Side-chain changes in a minibinder against a DUF3828 domain-containing protein

The starting design is a 75-residue helical minibinder that sits across two regions of its target, a DUF3828 domain-containing protein from Geobacteraceae. Its first helix lies against a helical face, its third meets a long proline-rich loop, and its fourth reaches both, as well as the neighbouring strands. All structures here are predicted, and the changes in binding come from a computational assessment of those interfaces rather than from experiment.

Target sequence: MPPRYLLLLATLVLYACTLSNPAADTERQVKSVIMRYNQLLADGYRSMNMNPLQEVATVEQATRLYHHMAALGEGKLRMDSALKGITFVKTEYPRPGEAVIQTRENWDFTHINIDTGKKFAEERGFIYEMRYQMKRDGSRWAITNVDTLSGTSTDTVIPWPEKKRPPPEPLYG

Starting design: MSESRKFAKRMLKAMLKNFGNADEEIKESIEYIIELAEDEDATDEEIKEELKDLYFDAPEFVKQMVKMVLRAFYK

Predicted structure:
Amino acid sequence: MPPRYLLLLATLVLYACTLSNPAADTERQVKSVIMRYNQLLADGYRSMNMNPLQEVATVEQATRLYHHMAALGEGKLRMDSALKGITFVKTEYPRPGEAVIQTRENWDFTHINIDTGKKFAEERGFIYEMRYQMKRDGSRWAITNVDTLSGTSTDTVIPWPEKKRPPPEPLYG
Amino acid sequence: MSESRKFAKRMLKAMLKNFGNADEEIKESIEYIIELAEDEDATDEEIKEELKDLYFDAPEFVKQMVKMVLRAFYK
């Protein structure tokens, strides 16, 4: 590394120390990991290969996504997905080196029949509420689990029934 | 067997295979719907009603797959 870059690096470290905000730095890091995760996830569904998720997620988490993709593939479907927007709703740090992040995410999905190349289904403006569990592994943060808290679609093709009502009470017991 | 039922059966079997340590009740519901799809005496309406019930009971990521299966019976 040239001496000029060593000096620039040292200056940046000193500047960070004088403006140090460890909570803000950590929050920036975990959000960046989530953004990278979602990019790799979309690429993984498109290419039908989830191995790159391990850059930012545990093997266990990447395997869960592999199984979802594999189920689609056995149904002769591939998912093309696009993240249209993300809001970081809540950030918690329950213990040192642990983070819990809740998001609201806007996705467009297209399912394609891999045998025919034809579009099977499309979902636009799908809203996920997600919760990411993350742990620091050395100098990097990794996603260990992602829970889907809710999913909301604008799709009206399926006429959903009203919520089930409790059985009526007997009139005379 | 209709194209809708062939697709439903394929997807539901794939879900069983990849579901992992899923809730036993959800697993049993999926197995029952596969049986309905194979039963010539069962109606598509019976299959759709069971898929809707499964949708209400399933975890969110399973709901999306169930919805996709259910869609095969509309148009």

Each mutant is made from, and compared with, the best design so far, called the working design. The first changes lysine 52 to tyrosine and tyrosine 55 to methionine in the third helix. Both original residues rest on target Trp160, and Lys52 also touches target Pro161. The pair is predicted to be very harmful. The mutant cannot be placed reliably on the target, so its contacts offer no explanation, and neither change can be blamed alone.

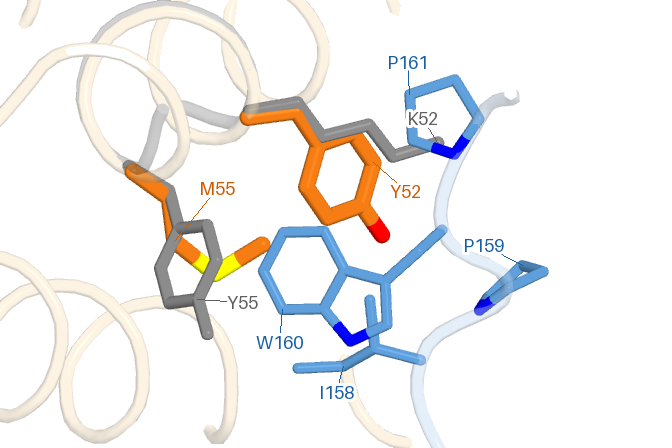
Lysine 52 to tyrosine and tyrosine 55 to methionine, overlaid on the earlier pose near target Trp160 and Pro161, with old side chains gray, new ones orange and target residues blue. Each close-up shows one of several predicted models, with close polar atoms joined by dashes; the text counts only contacts that most of the models share.

Tyrosine 74 to tryptophan alters the binder's tail, where the tyrosine lies against target Ile158 and Pro159. This mutant is predicted to bind much more weakly. Tryptophan keeps only Pro159, and the binder shifts, with its fourth helix losing contacts to target His68 and Leu77. The larger ring may not fit the original arrangement.

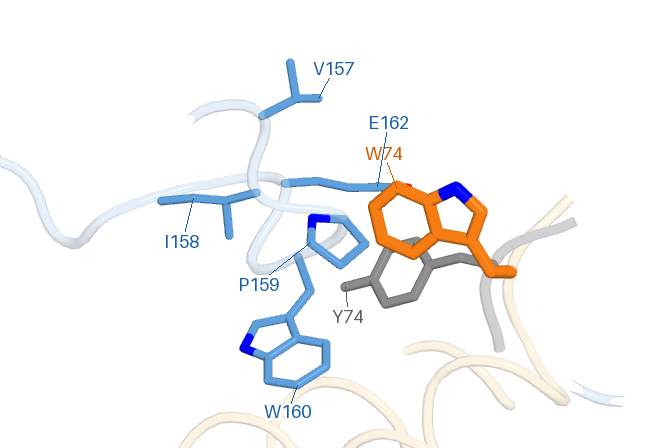
Tyrosine 74 to tryptophan, beside target Ile158 and Pro159.

The next mutant combines alanine 14 to valine with methionine 65 to arginine. Both face the target's helical surface, the alanine at Ala71 and Glu74 and the methionine at His68, Ala71 and Leu72. Predicted binding is far weaker, and no dependable pose emerges. Crowding by the branched valine or burial of arginine's charge could be responsible, but their effects cannot be separated.

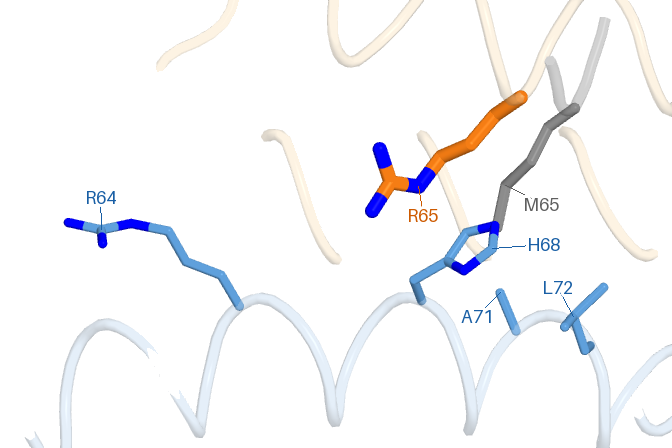
Methionine 65 to arginine, with target His68, Ala71 and Leu72.

Lysine 52 to arginine comes together with methionine 68 to leucine. The lysine lies on target Trp160 and Pro161, while the methionine, in the fourth helix, meets target Leu77, His111 and Phe120. The combination is predicted to be helpful and becomes the working design. Arginine keeps both loop contacts, and leucine keeps His111 and Phe120. Arginine's flat charged group may suit the tryptophan ring, and leucine has less flexibility to lose on binding, though either change could account for the gain.

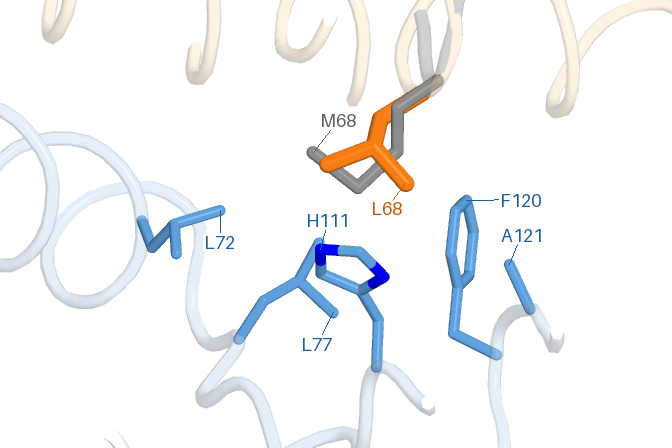
Methionine 68 to leucine, among target Leu77, His111 and Phe120.

Leucine 68 to glutamine revisits the position touching target His111 and Phe120. The mutant is predicted to bind more weakly. Glutamine reaches target Leu77 and His111 but leaves Phe120, and two salt bridges to target Arg165 disappear elsewhere. A polar amide probably suits this largely hydrophobic patch less well than leucine.

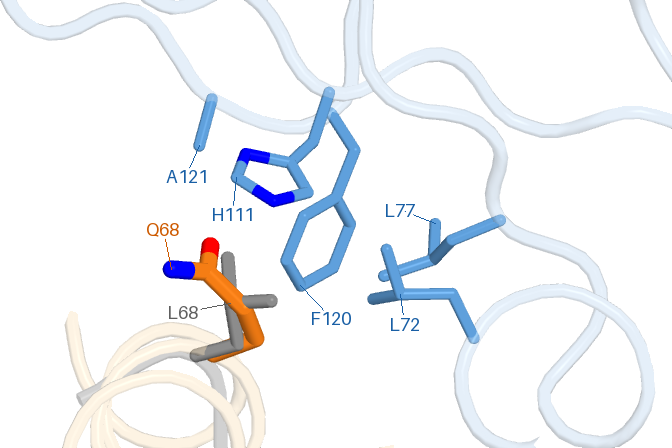
Leucine 68 to glutamine, with target Leu77, His111 and Phe120.

Lysine 75 to tryptophan replaces the binder's terminal residue, which only grazes target Val157. The change is predicted to be strongly harmful. The binder's placement becomes uncertain, and so slight an original contact does not explain the loss.

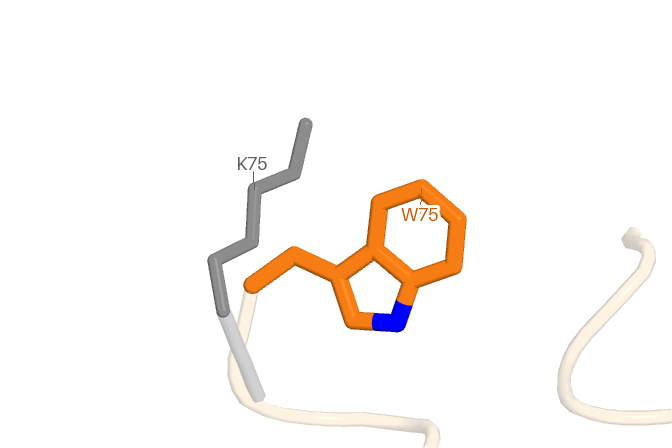
Lysine 75 to tryptophan, overlaid on the earlier pose, with no target residue near enough to draw.

In the first helix, arginine 10 to tyrosine replaces a side chain lying against target Glu74 and Gly75. Much weaker binding is predicted. Tyrosine finds no lasting partner, and binder Phe19 loses target His68 and Ala71. A flexible, positive side chain near the acidic Glu74 may help seat this helix.

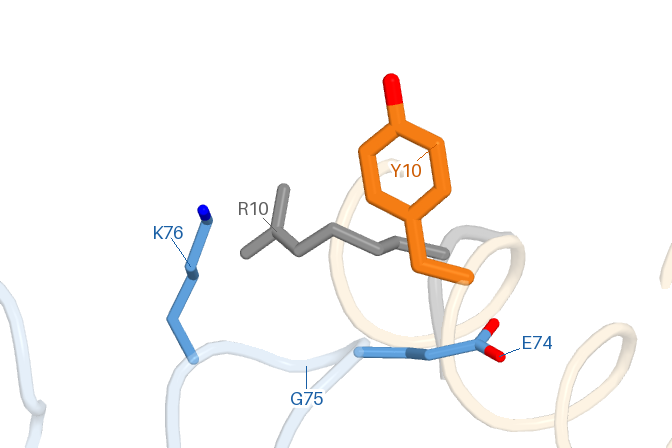
Arginine 10 to tyrosine, near target Glu74, Gly75 and Lys76.

Lysine 67 to arginine alters a fourth-helix residue with three target partners: a salt bridge to Glu123, a hydrogen bond to Ser153 and contact with Trp160. This mutant is predicted to bind more tightly, and the change is carried forward. Arginine retains Glu123 and Trp160, gives up the hydrogen bond and reaches target Phe126. Binder Glu60 gains a hydrogen bond to target Tyr128, and binder Phe61 meets target Leu65 and His68. The broad guanidinium group plausibly serves the acid and the aromatic rings at once.

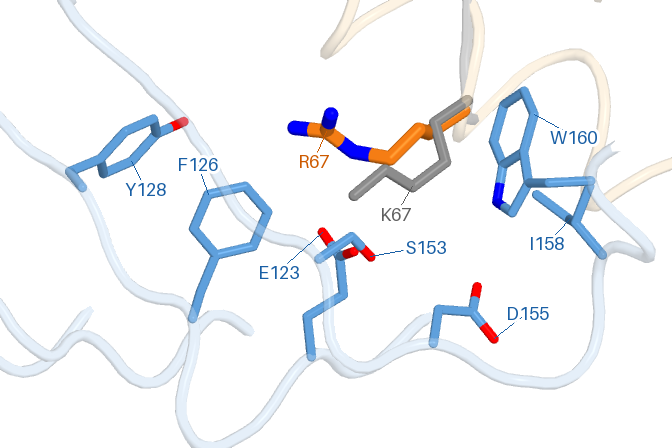
Lysine 67 to arginine, among target Glu123, Phe126, Ser153 and Trp160.

Phenylalanine 7 to leucine is paired with methionine 65 to phenylalanine. In the working design, Phe7 covers target Leu77 and Phe120, and Met65 touches target Ala71 and Leu72. Together the changes are predicted to be very harmful. Leucine merely brushes target Gly75, whereas the new phenylalanine keeps methionine's partners and adds target His68. Lost packing at position 7 is a likely cause, but extra bulk at 65 may also contribute.

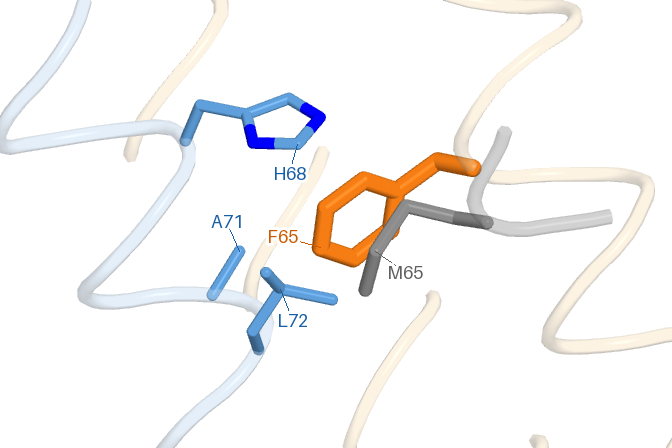
Methionine 65 to phenylalanine, facing target His68, Ala71 and Leu72.

Arginine 52 to glutamate reverses the charge resting on target Trp160 and Pro161. The prediction is weaker binding. Glutamate leaves both residues and scarcely reaches target Lys164, while binder Leu70 also loses its loop contacts. The tryptophan ring seems to favor a long, positive neighbour over a shorter acid.

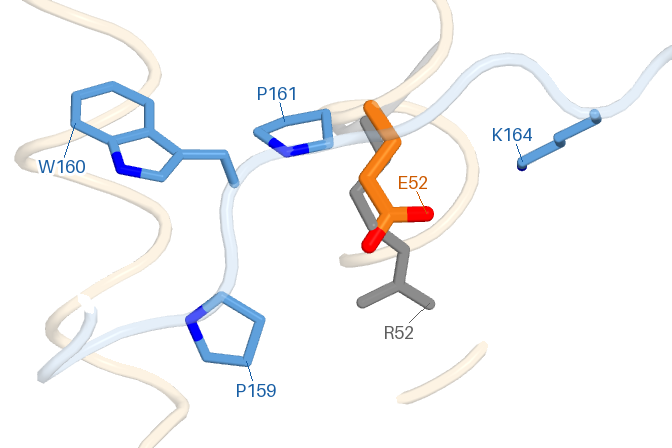
Arginine 52 to glutamate, near target Trp160, Pro161 and Lys164.

Leucine 70 to methionine changes a fourth-helix residue set against target Ile158 and Trp160. It is predicted to be harmless but brings no clear gain, so leucine stays. Methionine makes the same contacts, suggesting that either hydrophobic chain can fill this space.

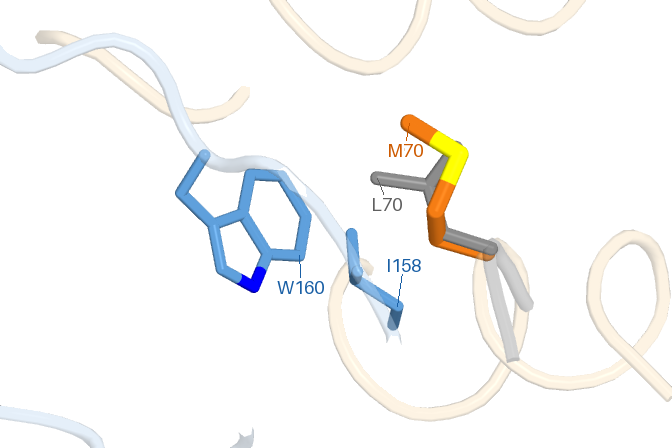
Leucine 70 to methionine, beside target Ile158 and Trp160.

Tyrosine 55 to leucine replaces a ring that leans on target Trp160. This mutant is predicted to bind more weakly. Leucine touches both Trp160 and target Pro161, but binder Glu60 and Phe61 lose the contacts that arrived with Arg67. The aromatic ring may hold the binder in a better orientation, even though leucine has more local partners.

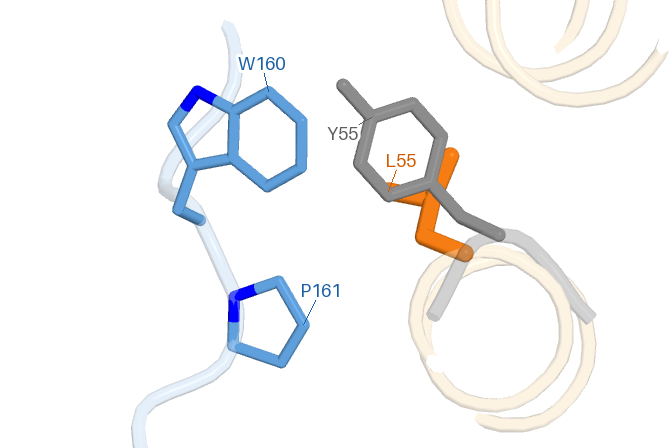
Tyrosine 55 to leucine, with target Trp160 and Pro161.

Asparagine 18 to leucine concerns a first-helix residue that touches target His67, Ala70 and Ala71 and now hydrogen bonds to target Glu74. Predicted binding falls sharply. Leucine preserves the packing but cannot form the hydrogen bond, and binder Lys17 loses its salt bridge to Glu74. Depriving this acid of two polar partners is probably costly.

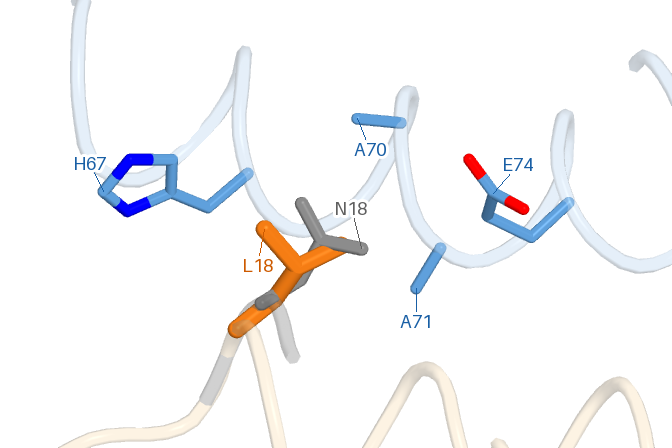
Asparagine 18 to leucine, facing target His67, Ala70, Ala71 and Glu74.

Lysine 17 to arginine changes the neighbouring residue, which lies along target Glu74 and pairs with its charge. Predicted binding is about the same, and lysine is retained. Arginine keeps the salt bridge without the packing, so the positive charge appears to be what matters.

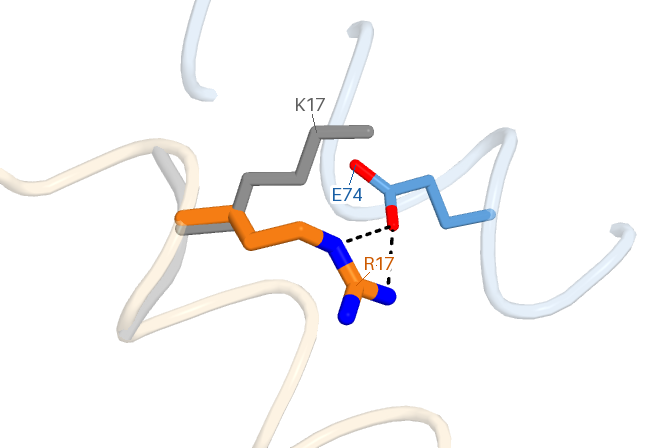
Lysine 17 to arginine, beside target Glu74.

Asparagine 18 to tyrosine returns to the side chain contacting target His67, Ala70, Ala71 and Glu74. The change is predicted to be helpful and enters the working design. Tyrosine keeps all these partners, including the hydrogen bond to Glu74, and now packs against that glutamate too. Set beside the leucine mutant, this suggests that added surface helps here when hydrogen bonding is preserved.

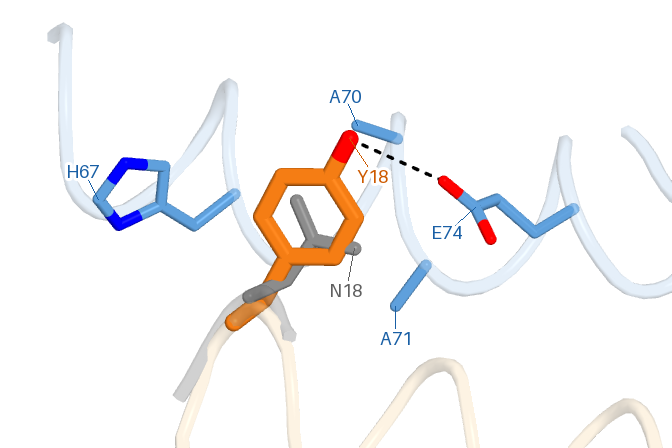
Asparagine 18 to tyrosine, facing target His67, Ala70, Ala71 and Glu74.

Glutamine 64 to leucine replaces a fourth-helix amide that hydrogen bonds to target His68 and Tyr128. It is predicted to be harmful. Leucine touches target Phe126 instead, and binder Glu60 moves from Tyr128 toward target residues 149 to 151. The new contacts apparently do not repay the lost hydrogen bonds.

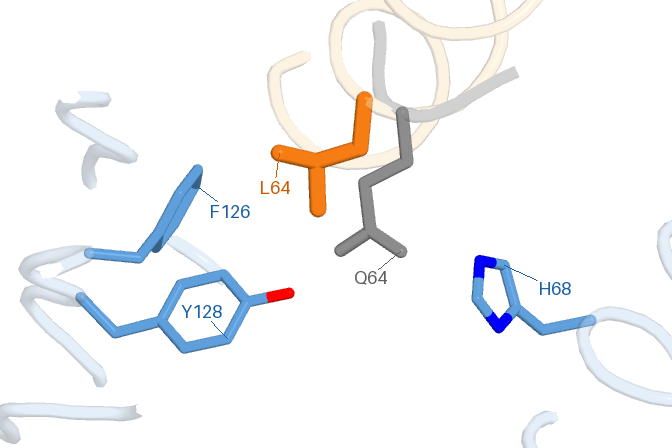
Glutamine 64 to leucine, among target His68, Phe126 and Tyr128.

The best design overall carries asparagine 18 to tyrosine, lysine 52 to arginine, lysine 67 to arginine and methionine 68 to leucine. It is predicted to bind much more tightly than the starting design, with a confidently modelled interface.

Final design: MSESRKFAKRMLKAMLKYFGNADEEIKESIEYIIELAEDEDATDEEIKEELRDLYFDAPEFVKQMVRLVLRAFYK

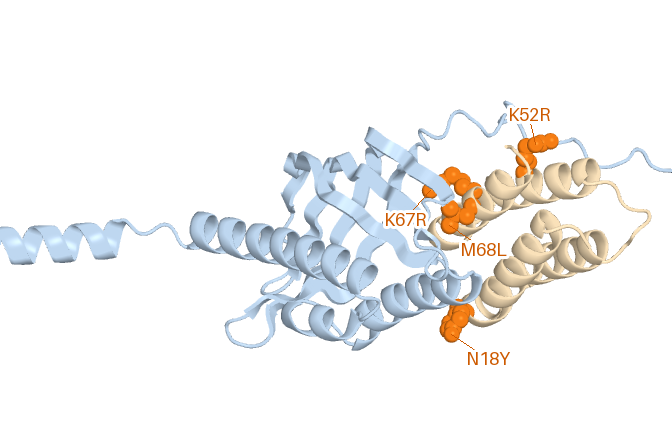
The final complex, with the target pale blue, the binder pale orange and the changed side chains as orange spheres.

On this target's helical face, the predictions favor polar partners for Glu74: arginine at binder position 10, a positive residue at 17 and a hydrogen-bonding tyrosine at 18. The patch around target Leu77 and Phe120 favors hydrophobic cover, supplied by binder Phe7 and Leu68. Around target Trp160, the preferred binder residues are a long cation at 52, tyrosine at 55, leucine or methionine at 70, and an arginine at 67 that also pairs with target Glu123. Binder Gln64 links target His68 and Tyr128 through hydrogen bonds. The predictions disfavor leucine at 18, 55 or 64, tyrosine at 10, glutamate at 52, glutamine at 68 and tryptophan at either of the last two positions.